The target is a nucleotidyltransferase family protein from Enterococcus.

Target sequence: MIYSIEEIQSVIKPVCEAYRIREVYLFGSYARGEADEQSDLDFVVDTVDSKIVSLLDKMAFKNQLENLLDKEIDVILKSSLDNPSNRKRNPFFLKNIQEDMKVIYGAERQVFVN

Starting nanobody, numbered sequentially along the chain: QVQLVETGGGLVQPGGSLRLSCTASGFFFHVFPMNWVRQAPGKGLEWLSGIKPRSGTPYYADSVKGRFTISRDNAKNTLYLQMNSLQPDDTAVYFCAKVDIYIPTGGGQRIVYGYWGQGTQVTVSS

Structure prediction before any mutation:
Amino acid sequence: MIYSIEEIQSVIKPVCEAYRIREVYLFGSYARGEADEQSDLDFVVDTVDSKIVSLLDKMAFKNQLENLLDKEIDVILKSSLDNPSNRKRNPFFLKNIQEDMKVIYGAERQVFVN
Amino acid sequence: QVQLVETGGGLVQPGGSLRLSCTASGFFFHVFPMNWVRQAPGKGLEWLSGIKPRSGTPYYADSVKGRFTISRDNAKNTLYLQMNSLQPDDTAVYFCAKVDIYIPTGGGQRIVYGYWGQGTQVTVSS
Repeated sequence: MIYSIEEIQSVIKPVCEAYRIREVYLFGSYARGEADEQSDLDFVVDTVDSKIVSLLDKMAFKNQLENLLDKEIDVILKSSLDNPSNRKRNPFFLKNIQEDMKVIYGAERQVFVN
Repeated sequence: QVQLVETGGGLVQPGGSLRLSCTASGFFFHVFPMNWVRQAPGKGLEWLSGIKPRSGTPYYADSVKGRFTISRDNAKNTLYLQMNSLQPDDTAVYFCAKVDIYIPTGGGQRIVYGYWGQGTQVTVSS
């Protein structure tokens, strides 16, 4: 089964709200439209001011999404992409992710601003 | 608008069988884990069974394992519970529920449901 972006969004939304996630981006084969049934789901997650403050929190978030989507999930923190040391050490990796990234969740203030 | 509608309940004698159905609309049924839960008179909610969306892997509470069979038909947006060897203790309102979140605990997990239906009454009595 190959998920659509809209289907992924519908599953992750309540989890992202519960963890107070600011943004989630899709990258990799799903973001490029090249996924097959064996492809992992690859996420970049902005955890600033969220409930994800430790490696254990990240693992719990990842495992929850794997259980809900019934699929292998990779989670990369956005702070890891923004870290200058990582940009120096691995510029090719960061470029590939940044070129692929598509926003699929944002905790923006839209619901009561009418 | 999310809707879950349970059907197939009724009155049955001990040892009898019933097949419950739950028809879903208003969400992508095929991408969510789905559960059956029940509430007996004067008691809390009891988780009975769950089924994963992609693999279709079923899970059962010990109290129903071997007697109940969960299945899903994603083309029809329908969840099923085949209940065999029913006993008076199975008398309850039965709900299907859409899983939103698994919260890990020390001994297992808590499940947060995004929505569930109005339920269908099952009564096992002679």

Every structure and binding effect described here is predicted by computation, not measured.

## Step 1: I101T and Y102L

We begin with two swaps in the binder's CDR3: I to T at position 101 and Y to L at position 102. I101 touches target P14, while Y102 lies against target N67 and L68 and makes a backbone hydrogen bond to Q64. Predicted affinity after these swaps is greatly reduced, and no reliable complex emerges. Lost nonpolar surface may be responsible, but neither swap can be singled out. The starting design remains the parent, the best design so far.

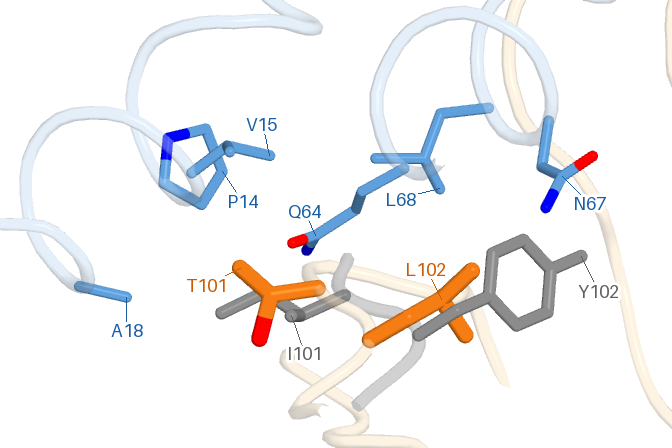
I101T and Y102L near target P14, Q64, N67 and L68, with old side chains gray, new ones orange and target residues blue. In every panel, a dashed line is a polar contact in that particular model; only those that persist from model to model count as bonds in the text.

## Step 2: P33V

In CDR1, we swap P to V at position 33, where proline rests against target L68. The predicted outcome is a gain in binding. Valine keeps that contact and may fit the leucine better. Meanwhile, binder I101 shifts from target P14 to V15, and binder Y102 leaves target N67. This design becomes the parent.

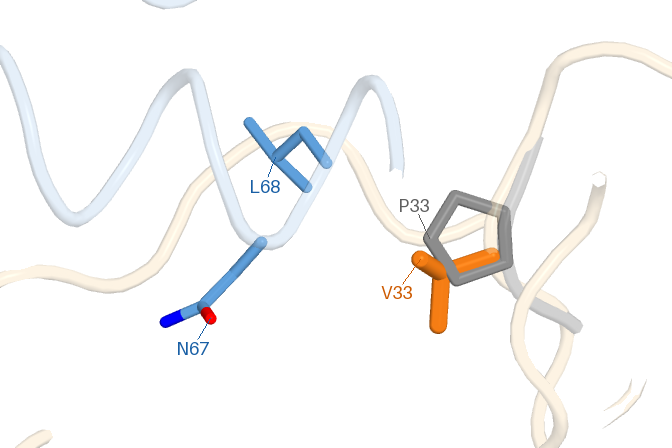
P33V beside target N67 and L68.

## Step 3: F28N

Next is F to N at position 28, whose ring lies along target helix residues E6, E7 and S10. Under this swap, modelled binding is worse. Asparagine only grazes E7, which suggests that the broad ring supplies useful packing. We keep F28.

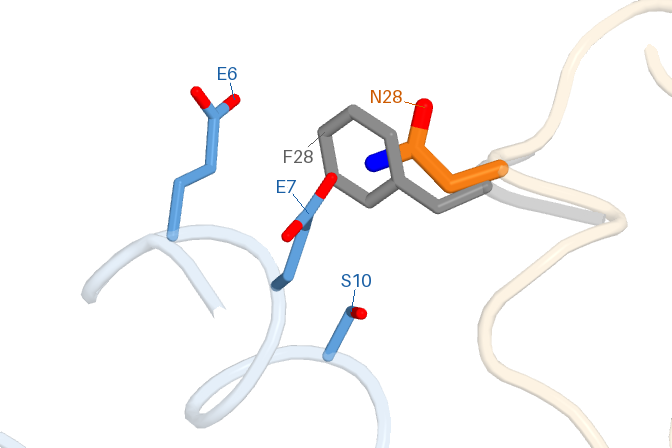
F28N beside target E6, E7 and S10.

## Step 4: V33G

We swap V to G at position 33, which contacts target L68. Predicted affinity falls sharply, and the binder cannot be placed with confidence. Glycine probably leaves the leucine uncovered and loosens the loop. V33 stays.

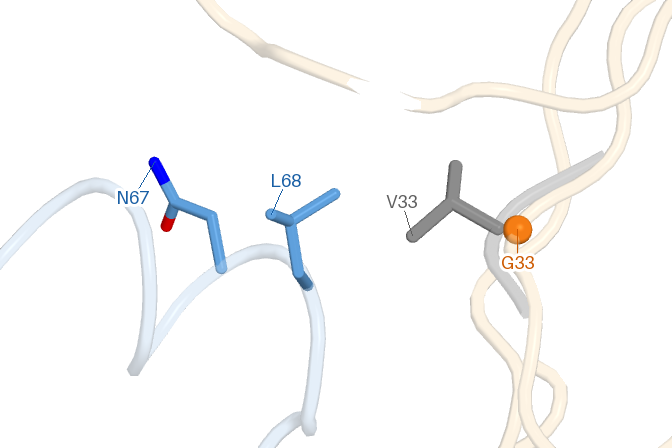
V33G near target N67 and L68.

## Step 5: G56A

In CDR2, we swap G to A at position 56, which only brushes target D70. The computed outcome is no real change in binding. Alanine's contact is just as faint, so the added methyl group seems to have little to do. The parent stands.

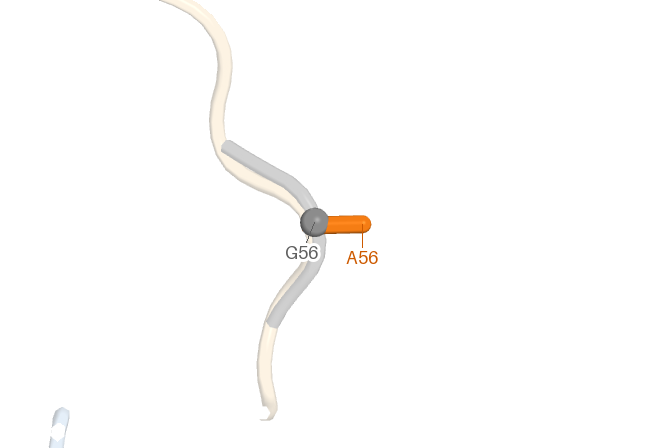
G56A, with no target residue near enough to draw.

## Step 6: F28K

Now we swap F to K at position 28, replacing the ring against target E6, E7 and S10. With lysine, predicted binding is far worse. Only the E7 contact survives, and no salt bridge appears. Opposite charges nearby apparently cannot make up for the ring's packing, and F28 is retained.

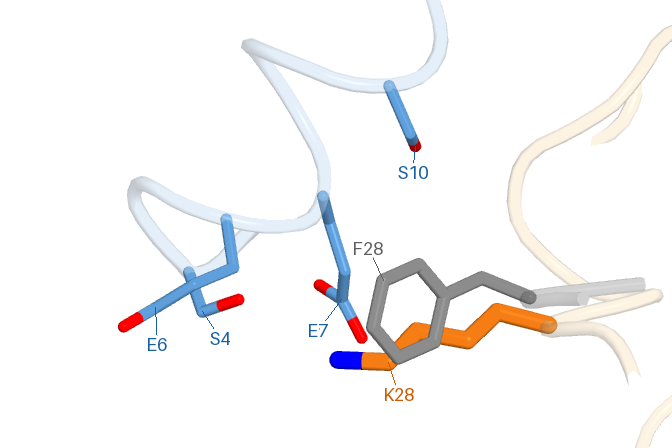
F28K near target S4, E6, E7 and S10.

## Step 7: V33N and P104V

This step pairs V to N at position 33 with P to V at position 104. V33 touches target L68, whereas P104 has no steady partner. Expected affinity after the pair is much lower. N33 trades the L68 contact for a hydrogen bond to the backbone of target N67, and binder I101 moves from target V15 and Q64 to P14. Losing nonpolar contact is a plausible cause, though the two swaps are not separated. Neither is kept.

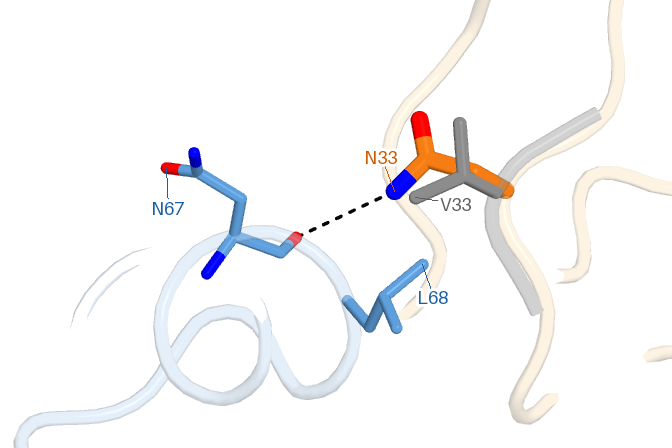
V33N beside target N67 and L68.

## Step 8: V31Y

We swap V to Y at position 31, which nestles among target Y3, E7 and V11. The predicted outcome is a large loss of binding, with no dependable bound arrangement. Tyrosine is probably too bulky for this space, so V31 stays.

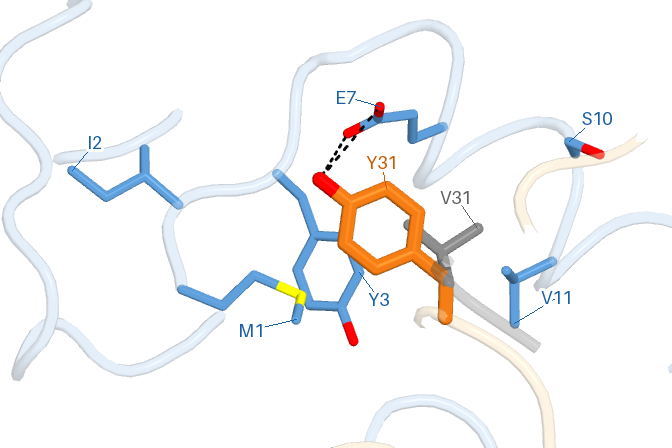
V31Y among target M1, Y3, E7 and V11.

## Step 9: V33W

Here the swap is V to W at position 33, opposite target L68. Under it, computed binding is much worse. Tryptophan touches target N67 and L68 and hydrogen-bonds to the N67 backbone, and binder K52 gains a salt bridge to target D70. However, binder I101 and Y102 lose target V15 and L68, respectively. The large ring seems to displace CDR3 at a cost that outweighs the new contacts. We keep valine.

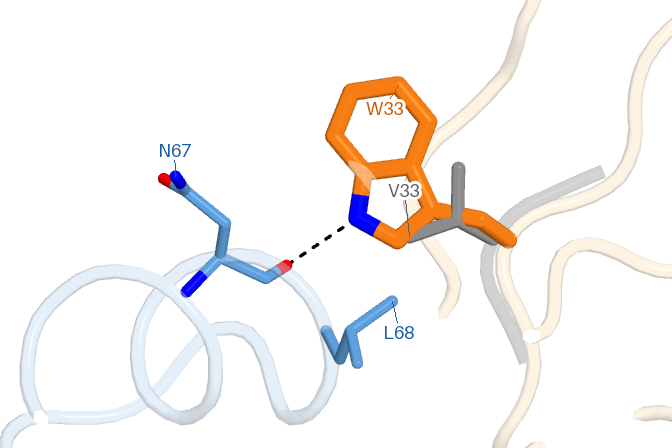
V33W beside target N67 and L68.

## Step 10: S55D

We swap S to D at position 55, where serine hydrogen-bonds to target D70 through both backbone and side chain. Predicted affinity afterward is greatly reduced. The backbone bond remains, but two carboxylates now sit close together. Binder K52 and P53 lose contact with D70, and binder R54 loses a backbone bond to it. Repulsion likely unsettles the loop, and S55 stays.

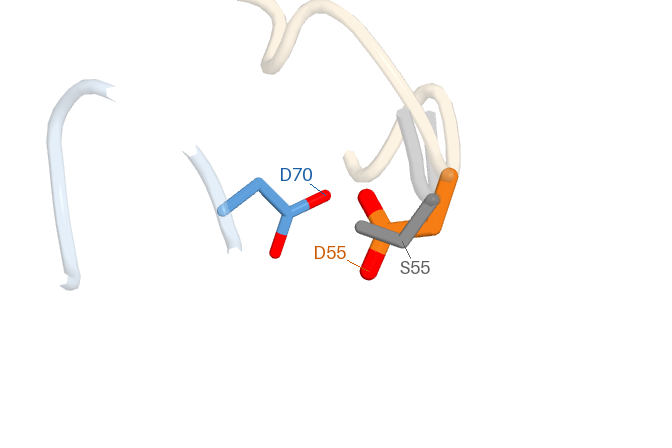
S55D beside target D70.

## Step 11: V31E

Next comes V to E at position 31, in contact with target Y3, E7 and V11. The modelled outcome is a severe loss of binding, without a credible complex. Burying an acid beside target E7 is probably costly. The parent is unchanged.

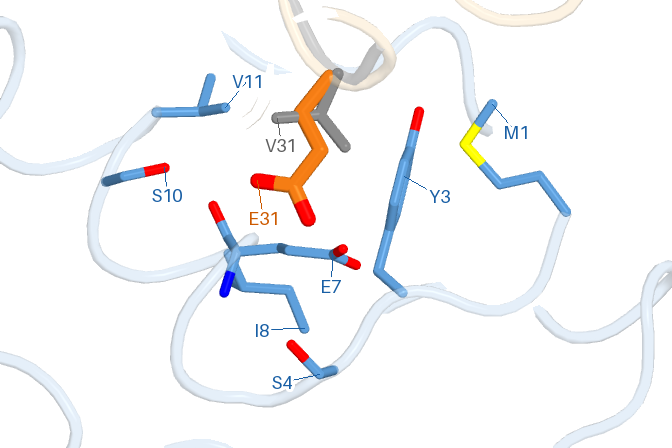
V31E laid onto the parent's pose, near target Y3, E7 and V11.

## Step 12: F28N and P53K

We combine F to N at position 28 with P to K at position 53. F28 covers target E6, E7 and S10, and P53 touches target D70. Under the pair, predicted binding is far worse, and the binder's placement is uncertain. F28N alone does less harm in step 3, so the lysine probably adds to the damage. Both are discarded.

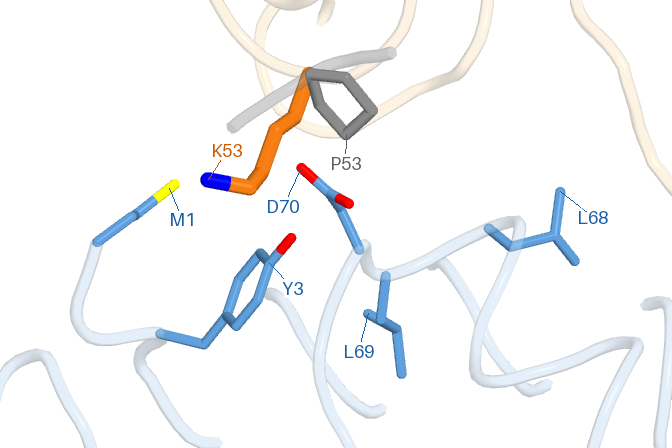
P53K near target Y3, L69 and D70.

## Step 13: H30Q

We swap H to Q at position 30, where histidine touches target M1 and E7 and hydrogen-bonds to E7. Computed affinity is essentially unchanged. Glutamine preserves the M1 contact and the hydrogen bond, suggesting that either donor serves. The parent keeps H30.

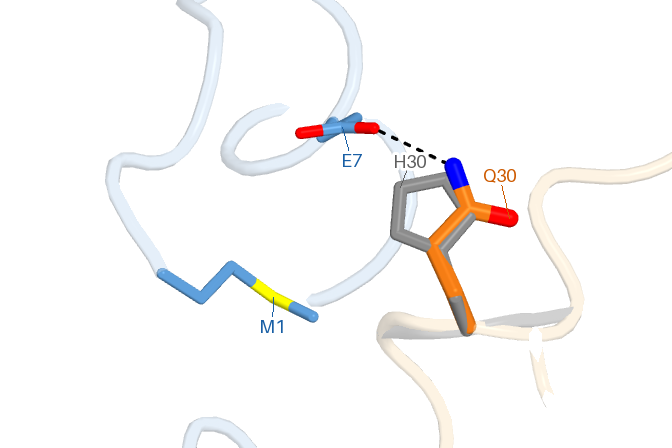
H30Q beside target M1 and E7.

## Step 14: V31K

Now we swap V to K at position 31, between target Y3, E7 and V11. The expected outcome is a large loss of binding, and no trustworthy pose results. With tyrosine and both charges faring badly, the site appears to need a small nonpolar group. V31 stays.

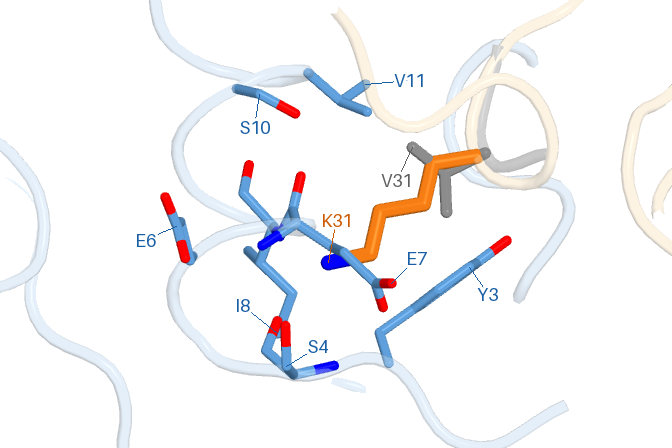
V31K laid onto the parent's pose, near target Y3, E7 and V11.

## Step 15: F32H

We swap F to H at position 32, whose ring leans on target S10 and V11. Under this swap, predicted binding is better. Histidine holds both contacts and adds a hydrogen bond to S10. The gain likely comes from giving that serine a polar partner while retaining a flat ring. This design becomes the parent.

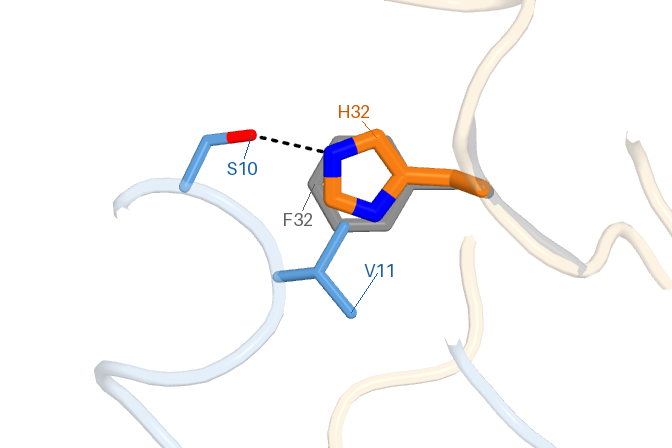
F32H beside target S10 and V11.

## Step 16: P53L

The swap here is P to L at position 53, next to target D70. Modelled affinity drops steeply. Leucine reaches target Y3 and L69 as well as D70, while binder H30 loses its packing against target E7. These contacts do not readily explain so large a loss; perhaps proline's compact, rigid ring shapes CDR2. We keep P53.

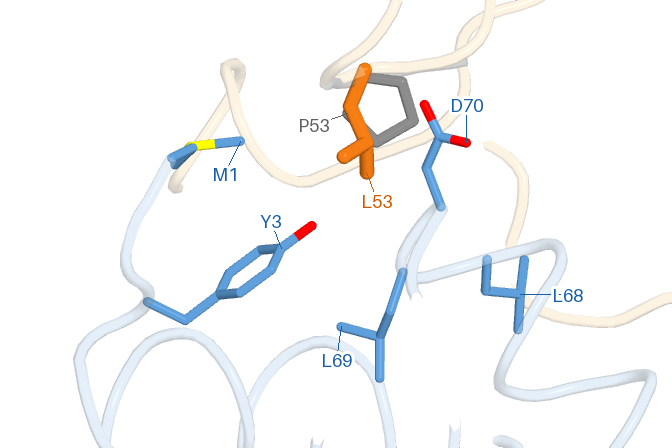
P53L near target Y3, L69 and D70.

## Step 17: F28H

We swap F to H at position 28, which spans target E6, E7 and S10. The predicted outcome is a loss of binding. Histidine still meets both glutamates but no longer reaches S10. This site apparently prefers the larger, less polar ring, and F28 stays.

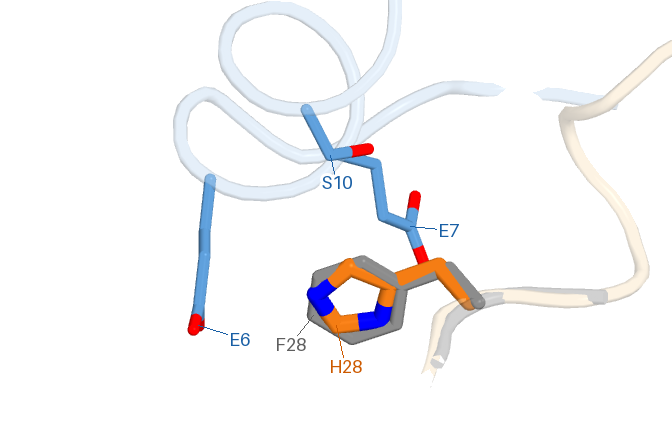
F28H beside target E6, E7 and S10.

## Step 18: I101L and Q109I

We pair I to L at position 101 with Q to I at position 109. In the parent, I101 contacts target V15, Y19 and Q64, while Q109 has no lasting target contact. Under these swaps, computed binding is better. L101 only skims target P14, V15, A18, Q64 and L68, and I109 finds no steady partner. Binder Y102, however, gains packing and a hydrogen bond with target N67. CDR3 may settle more favorably, though neither swap can take the credit alone. Both are carried forward.

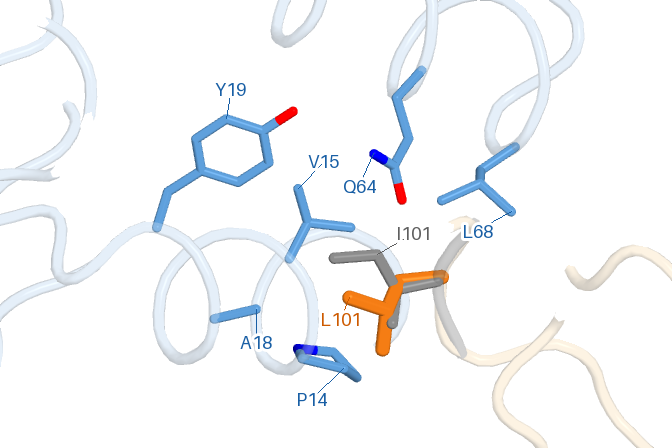
I101L near target P14, V15, A18, Y19, Q64 and L68.

## What this target wants

The best design is that of step 18, carrying P33V, F32H, I101L and Q109I. It is predicted to bind far better than the start, with a confidently modelled interface.

Final sequence: QVQLVETGGGLVQPGGSLRLSCTASGFFFHVHVMNWVRQAPGKGLEWLSGIKPRSGTPYYADSVKGRFTISRDNAKNTLYLQMNSLQPDDTAVYFCAKVDLYIPTGGGIRIVYGYWGQGTQVTVSS

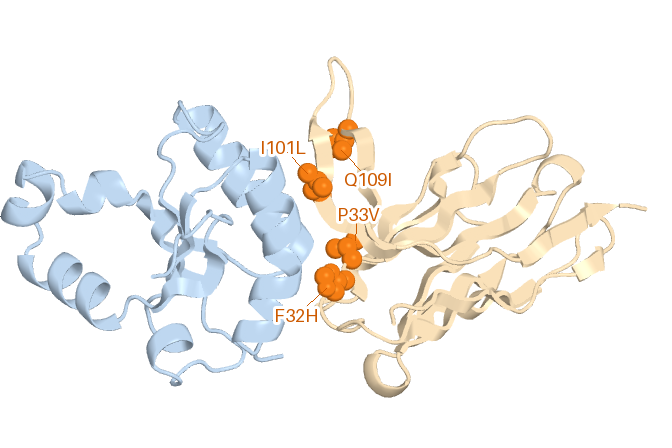
The final complex, with the target pale blue, the binder pale orange and side chains changed from the start as orange spheres.

In the binder's CDR1, the predictions favor a broad nonpolar ring at 28 over target E6, E7 and S10. They favor compact valines at 31, against target Y3, E7 and V11, and at 33, against target L68. Position 30 accepts histidine or glutamine as a donor to target E7, and histidine at 32 combines packing with a hydrogen bond to target S10.

In CDR2, they favor proline at 53 and a small neutral donor, serine, at 55, both facing target D70. In CDR3, the favored design holds Y102 against target Q64, N67 and L68, with L101 and I109 supported only as a pair.

The predictions argue against charge or bulk at 31, glycine or tryptophan at 33, polar replacements at 28, longer side chains at 53, and an acid at 55. They favor new contacts mainly when the existing fit survives.